The target is a DUF3055 domain-containing protein from Alicyclobacillaceae, with the sequence: MQDDALMYEELESTETRYVGYIGEKDRLDFVITRTAHFYGKKLVACLQTRRIAILDANEAEDPELLVELFDIDTHEAYSLANFLSGRLSV

The starting binder is a nanobody, numbered sequentially along its chain: QVQLQESGGGLVQAGGSLRLSCAGSGRISDWLAVAWFRQAPGKEREFVSSIDIKSGDTVYRDSVKGRFTIARDNAANAVYLQMNSLKPEDTAVYYCAAATPGHLGFYWGQGTQVTVSS

Predicted structure:
Amino acid sequence: MQDDALMYEELESTETRYVGYIGEKDRLDFVITRTAHFYGKKLVACLQTRRIAILDANEAEDPELLVELFDIDTHEAYSLANFLSGRLSV
Amino acid sequence: QVQLQESGGGLVQAGGSLRLSCAGSGRISDWLAVAWFRQAPGKEREFVSSIDIKSGDTVYRDSVKGRFTIARDNAANAVYLQMNSLKPEDTAVYYCAAATPGHLGFYWGQGTQVTVSS
Repeated sequence: MQDDALMYEELESTETRYVGYIGEKDRLDFVITRTAHFYGKKLVACLQTRRIAILDANEAEDPELLVELFDIDTHEAYSLANFLSGRLSV
Repeated sequence: QVQLQESGGGLVQAGGSLRLSCAGSGRISDWLAVAWFRQAPGKEREFVSSIDIKSGDTVYRDSVKGRFTIARDNAANAVYLQMNSLKPEDTAVYYCAAATPGHLGFYWGQGTQVTVSS
């Protein structure tokens, strides 16, 4: 009787943006989903590093947090912080 | 599967101009972006400029703003980089790179040499 391990389910229609960032040496593709599920934070995936985070614009201003969340090069994180925080503010 | 070829490089005196062209084996209208990078001897490859194929929006490295212009030419199925007011520090091999939906890395061209003499 363990065929259904459903803990919870929520259905939501969402707006998702695909955003390409070209850094100093690399291409990074972000998938950003606007959702009510995370109380104003967005679901953000980096396709190249296969990392996903729940994040708002203020958090994205911190380059060290972006390195940790998205497993990206430290050099990319500083320029990316300004870019990503801007995309998360819209 | 995308093949890129740069052309238009050469030797030019400081203050001069060159136009680089990047032609691709597929339809550029199907791509996400085209970028130019450059690499000087003994240095790491660096971003120069990019164009968002759908929107036409452009980005420039600070050191080339106002001197370089990236644009697409749909009729020629190409992207070009107009380089004006060239400086010796612009000397490098220039590479075009394409971002496409089906591939998470850039496709790269073979490179074209730009040499700016004083």

No experiment stands behind the structures or outcomes described here; all are computed predictions.

The A33G+S50L+A99G+L104I variant is set against the template, the best design so far and initially the starting nanobody, and its predicted binding is far inferior. In the template, binder A99 rests against target R27, while binder L104 packs against target L47 and hydrogen-bonds through its backbone to target Q48. The variant cannot be placed reliably, so the loss is not traceable to one edit.

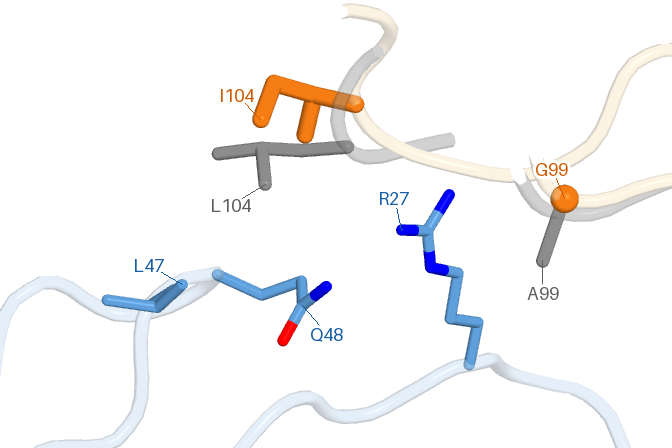
L104I and A99G overlaid on the template pose near target R27, L47 and Q48, with old side chains gray, new ones orange and target residues blue. Throughout, dashed lines are the polar contacts of just the one model drawn; the description keeps to bonds found in a majority of the models.

D57T on the binder leaves predicted binding flat. Neither aspartate nor threonine at this CDR2 position keeps contact with the target, and the edit is not retained.

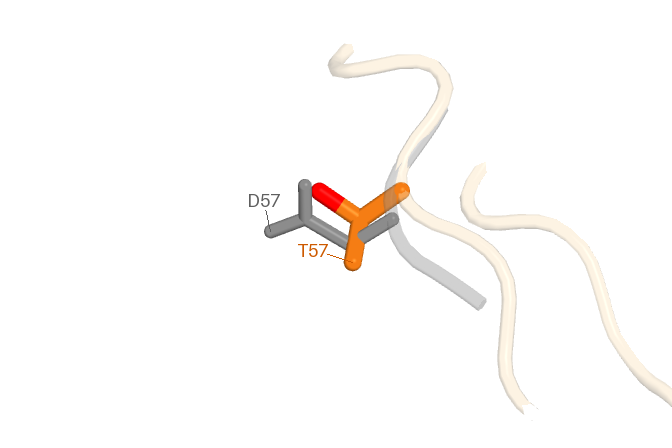
D57T, with no target residue near enough to draw.

Against the target, the A99N variant is predicted to perform far worse than the template. A polar amide replaces the CDR3 methyl group that lies against target R27, and no dependable binding mode emerges. Burying the amide without hydrogen-bond partners may be costly.

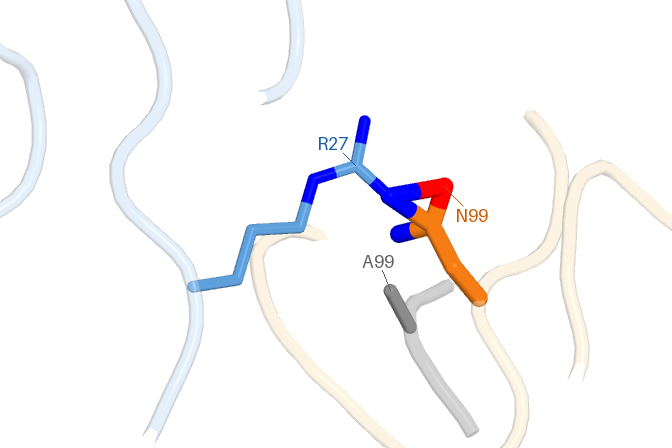
A99N beside target R27.

Set against the template, A99R is also far inferior in predicted binding. Its placement is uncertain, but exchanging alanine for a long, positively charged side chain beside target R27 plausibly causes repulsion.

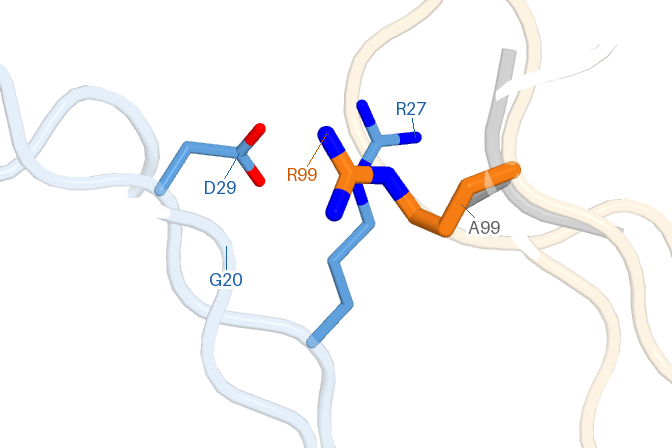
A99R overlaid on the template pose near target G20, R27 and D29.

A33S+S55K+A99G+T100V leaves predicted binding level and is not retained. Binder G99 and V100 only graze target R27, where the old residues offer packing and a backbone hydrogen bond. Binder S33 now brushes target I22, and position 55 stays out of contact. Framework F37 and F47 gain contacts with target E24, perhaps compensating, although binder E46 brings a like charge near that glutamate.

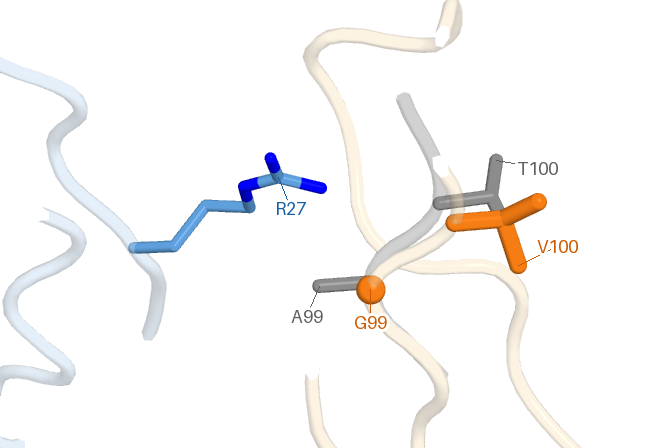
A99G and T100V beside target R27.

The F106R variant is predicted to perform far worse than the template. In CDR3, F106 lies against target I22, D26 and R27. Arginine yields no credible complex despite the nearby aspartate, suggesting that this site needs nonpolar packing more than a charge partner.

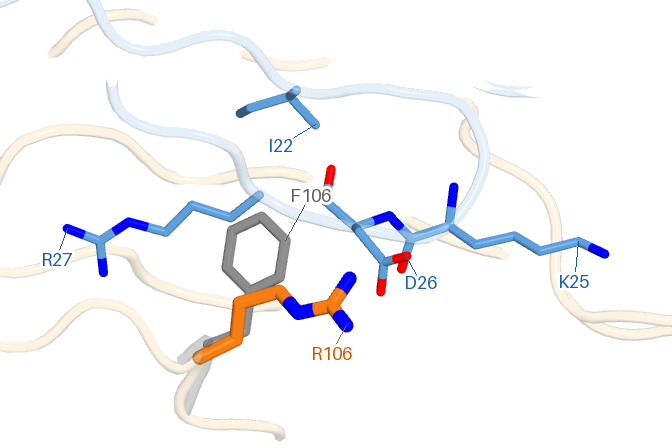
F106R overlaid on the template pose near target I22, K25, D26 and R27.

When L32P+S50I+L104F+F106V is compared with the template, its computed binding is far inferior. Binder L32 and S50 only skim target R27 and I22, respectively, whereas L104 and F106 supply substantial packing. All the new residues are nonpolar, yet the complex is unresolved, so shape or loop conformation probably matters as well.

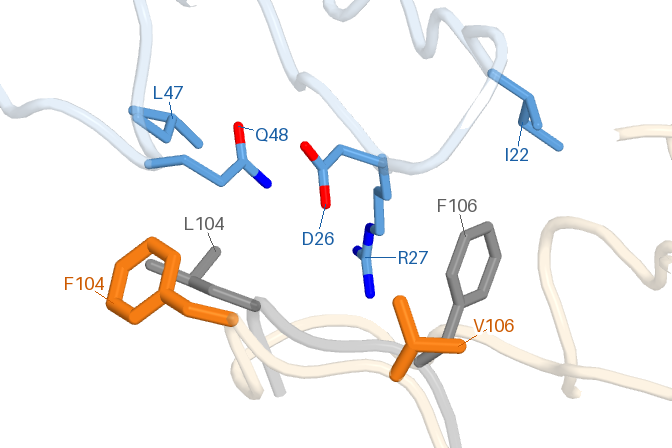
F106V and L104F overlaid on the template pose near target I22, D26, R27, L47 and Q48.

With A99I, predicted binding is flat and the template stands. Isoleucine packs against target R27 as alanine does; binder R61 gains a salt bridge to target E24, while binder F106 loses target I22. Since a larger side chain fits, polarity becomes a likelier explanation than size for the asparagine result.

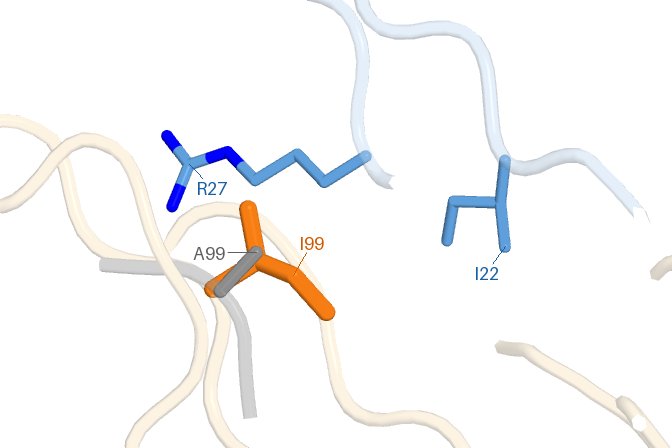
A99I beside target I22 and R27.

The F106M variant is predicted to perform on par with the template and is not retained. Methionine gives up the ring's contact with target I22 but keeps those with D26 and R27. A sizeable nonpolar side chain apparently suffices, without being aromatic.

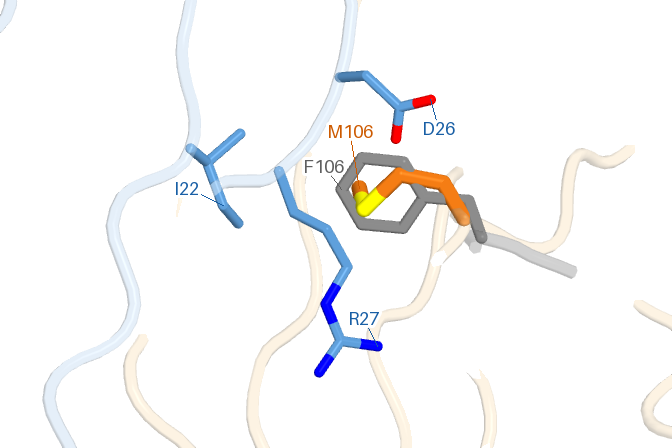
F106M beside target I22, D26 and R27.

Set against the template, A99L+H103K+L104I+F106M is far inferior in predicted binding. The original CDR3 residues engage target I22, D26, R27, L47 and Q48, with binder H103 bonding to R27 through its backbone; the variant has no reliable placement. F106M is tolerated alone, which points to the other edits or to the combination.

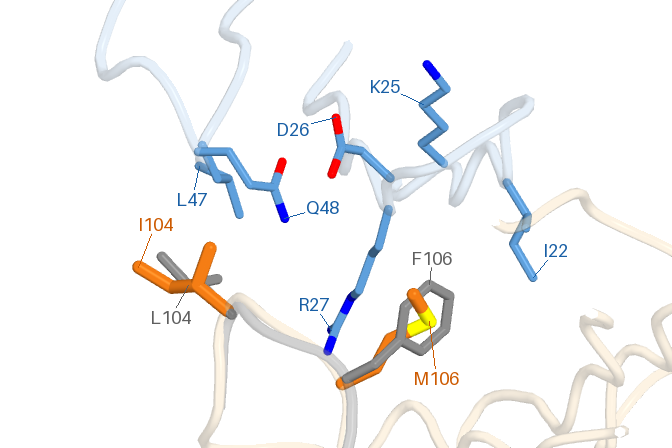
L104I and F106M overlaid on the template pose near target I22, D26, R27, L47 and Q48.

L32V+A33P+T100M+L104D sends predicted binding sharply down. Aspartate puts a charge where binder L104 meets the hydrophobic target L47, and proline may distort CDR1. The backbone bond from binder T100 to target R27 could also suffer, but without a trustworthy complex these remain conjectures.

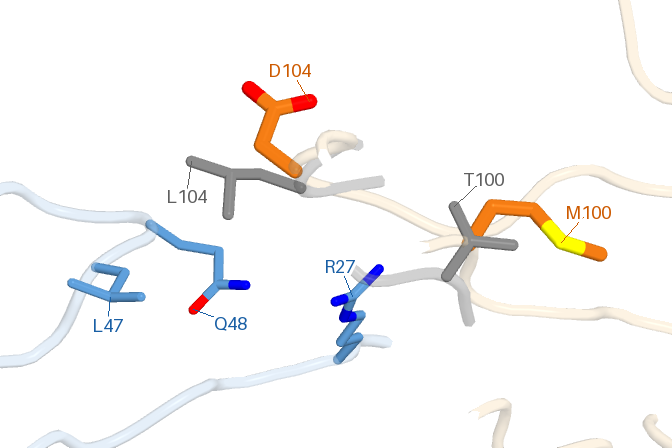
L104D and T100M overlaid on the template pose near target R27, L47 and Q48.

Alone, A99G is predicted to perform on par with the template, which stays unchanged. Removing the methyl group reduces packing against target R27 to a glancing contact, so that packing seems to contribute little.

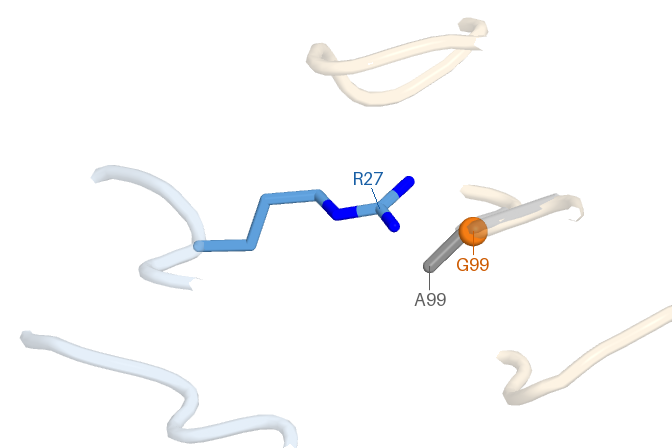
A99G beside target R27.

The A99E+T100D+H103W+L104E variant is compared with the template, and its modelled binding is far inferior. Acidic residues might seem suited to target R27, but here they replace residues that pack or form backbone bonds at target R27, L47 and Q48. No clear binding mode remains. The cost of burying charges cannot be separated from that of the bulky tryptophan.

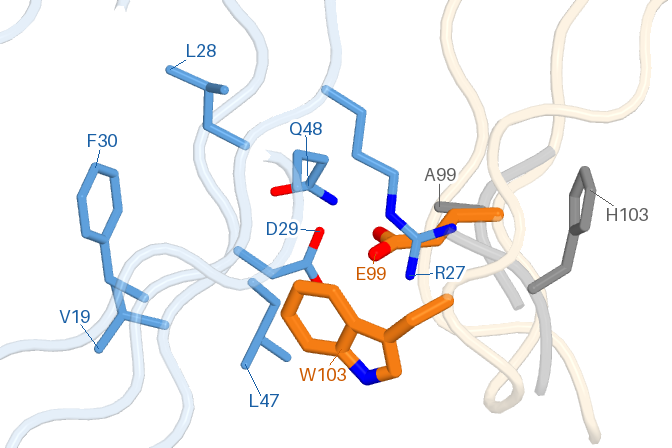
H103W and A99E overlaid on the template pose near target residues including R27, D29, L47 and Q48.

With L32N+A33G+S50G+H103R, predicted binding falls steeply. Of the replaced residues, only H103 has a firm contact, its backbone bond to target R27. Arginine there might repel R27, and the glycines might loosen CDR1 and CDR2, but the variant's position is too uncertain to tell.

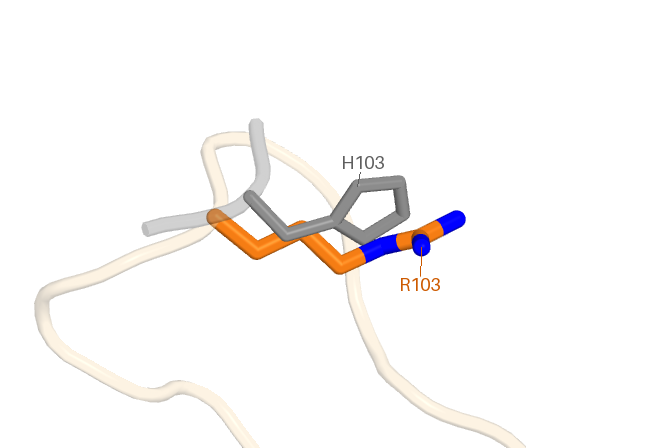
H103R, with no target residue near enough to draw.

The T100V variant is expected to perform on par with the template and is not retained. The backbone bond from position 100 to target R27 fades to slight contact, and binder A99 stops packing there. A new salt bridge from binder R61 to target E24 may offset these losses.

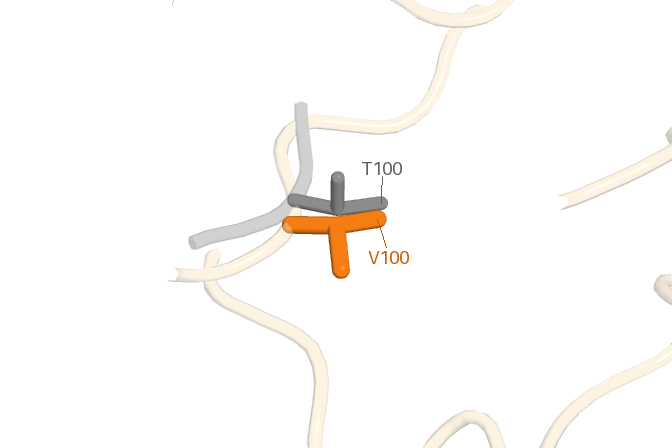
T100V, with no target residue near enough to draw.

Set against the template, T100Q+H103D+L104T+F106W is inferior in predicted binding. The edits replace two residues whose backbones bond to target R27, shrink the side chain against target L47 and enlarge the ring against target I22. The new contacts cannot be established, and no single edit can be blamed.

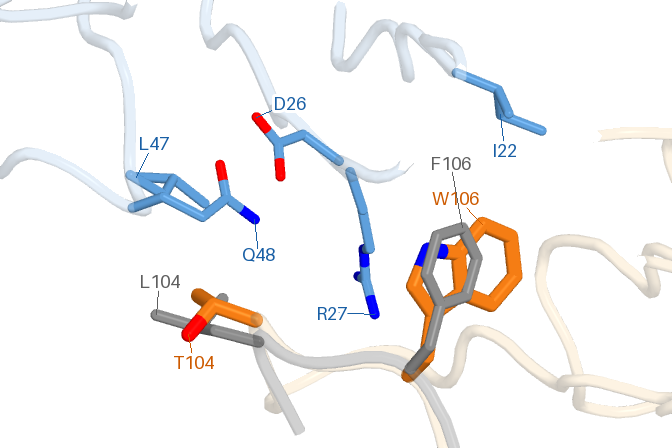
L104T and F106W beside target I22, D26, R27, L47 and Q48.

G105D on the binder moves predicted binding up, and the variant becomes the template. Glycine's backbone bond to target R27 gives way to marginal contact, and binder A99 also loses its packing there. Framework R61 gains a salt bridge to target E24, while binder E46 approaches that like charge. The new CDR3 aspartate may attract R27 at a distance, but forms no salt bridge with it. Because the R61 bridge also appears in neutral trials, the contacts do not fully explain the gain.

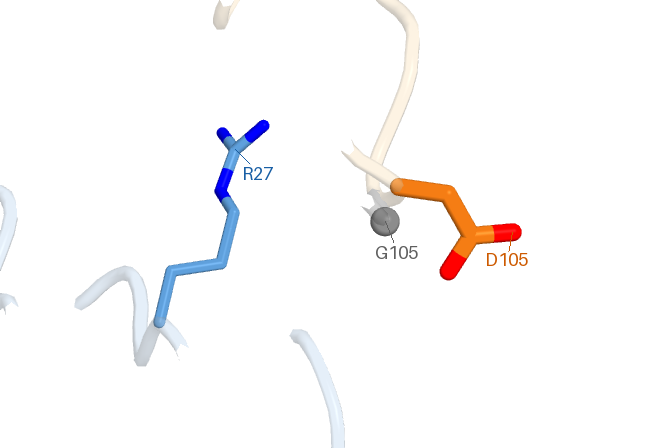
G105D beside target R27.

Against the target, D52N+D57T+A99G+T100V is predicted to perform better than the new template, and all four edits are kept. Binder positions 52 and 57 still lack steady contact, and 99 and 100 still only brush target R27. The new contacts lie elsewhere: binder A35 meets target I22, binder F37 meets target E24, and binder R45 forms a salt bridge with target D26. This suggests a small shift in how the nanobody sits. Three of these edits are individually neutral on the earlier template and D52N is untested alone, so the credit belongs to the set.

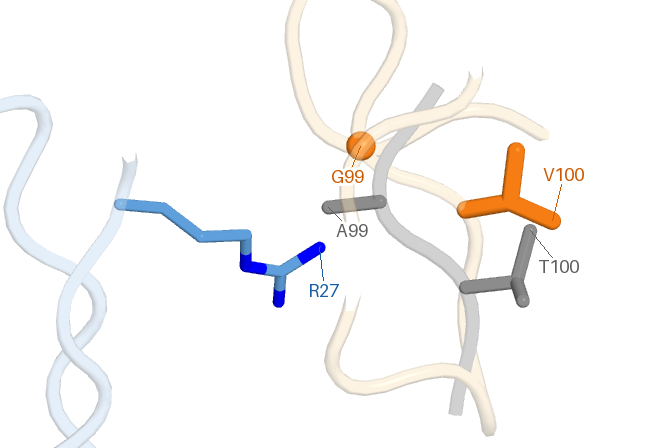
A99G and T100V beside target R27.

The best design overall is D52N+D57T+A99G+T100V+G105D, predicted to bind far better than the starting nanobody, with moderate confidence in its modelled interface: QVQLQESGGGLVQAGGSLRLSCAGSGRISDWLAVAWFRQAPGKEREFVSSINIKSGTTVYRDSVKGRFTIARDNAANAVYLQMNSLKPEDTAVYYCAAGVPGHLDFYWGQGTQVTVSS

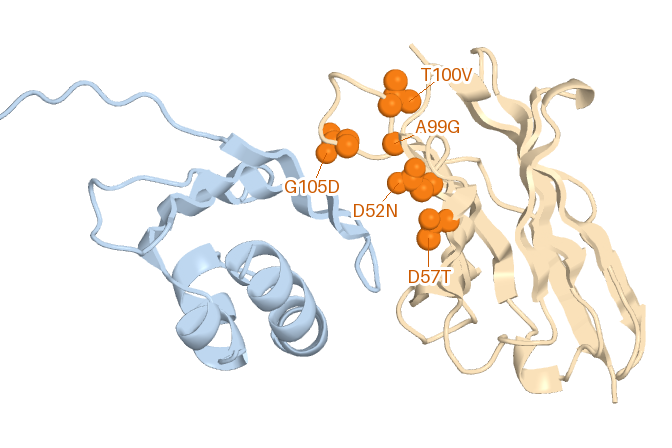
The final complex, with the target pale blue, the binder pale orange and side chains that differ from the start as orange spheres.

The predictions favor a binder that engages the target's I22 to R27 segment with both framework and CDR3. In the framework, aromatic F37 and F47 together cover target I22, E24 and K25, and F47 adds backbone hydrogen bonding to E24. Binder E44, R45 and R61 pair with the opposite charges of target K25, D26 and E24, respectively, although binder E46 remains near E24 as a possible repulsion. No trial edits these framework positions, so their importance is inferred from contacts alone.

In CDR3, the predictions favor keeping the backbone bonds from H103 and L104 to target R27 and from L104 to target Q48. Leucine at binder 104 lies against target D29 and L47; every variant replacing it fares worse, though always alongside other edits. Binder 106 suits a large nonpolar residue, phenylalanine or methionine, while 99 accepts glycine, alanine or isoleucine, and aspartate is preferred to glycine at 105. The predictions disfavor asparagine or arginine at 99, arginine at 106, and broad rewriting of the loop that includes 103 or 104.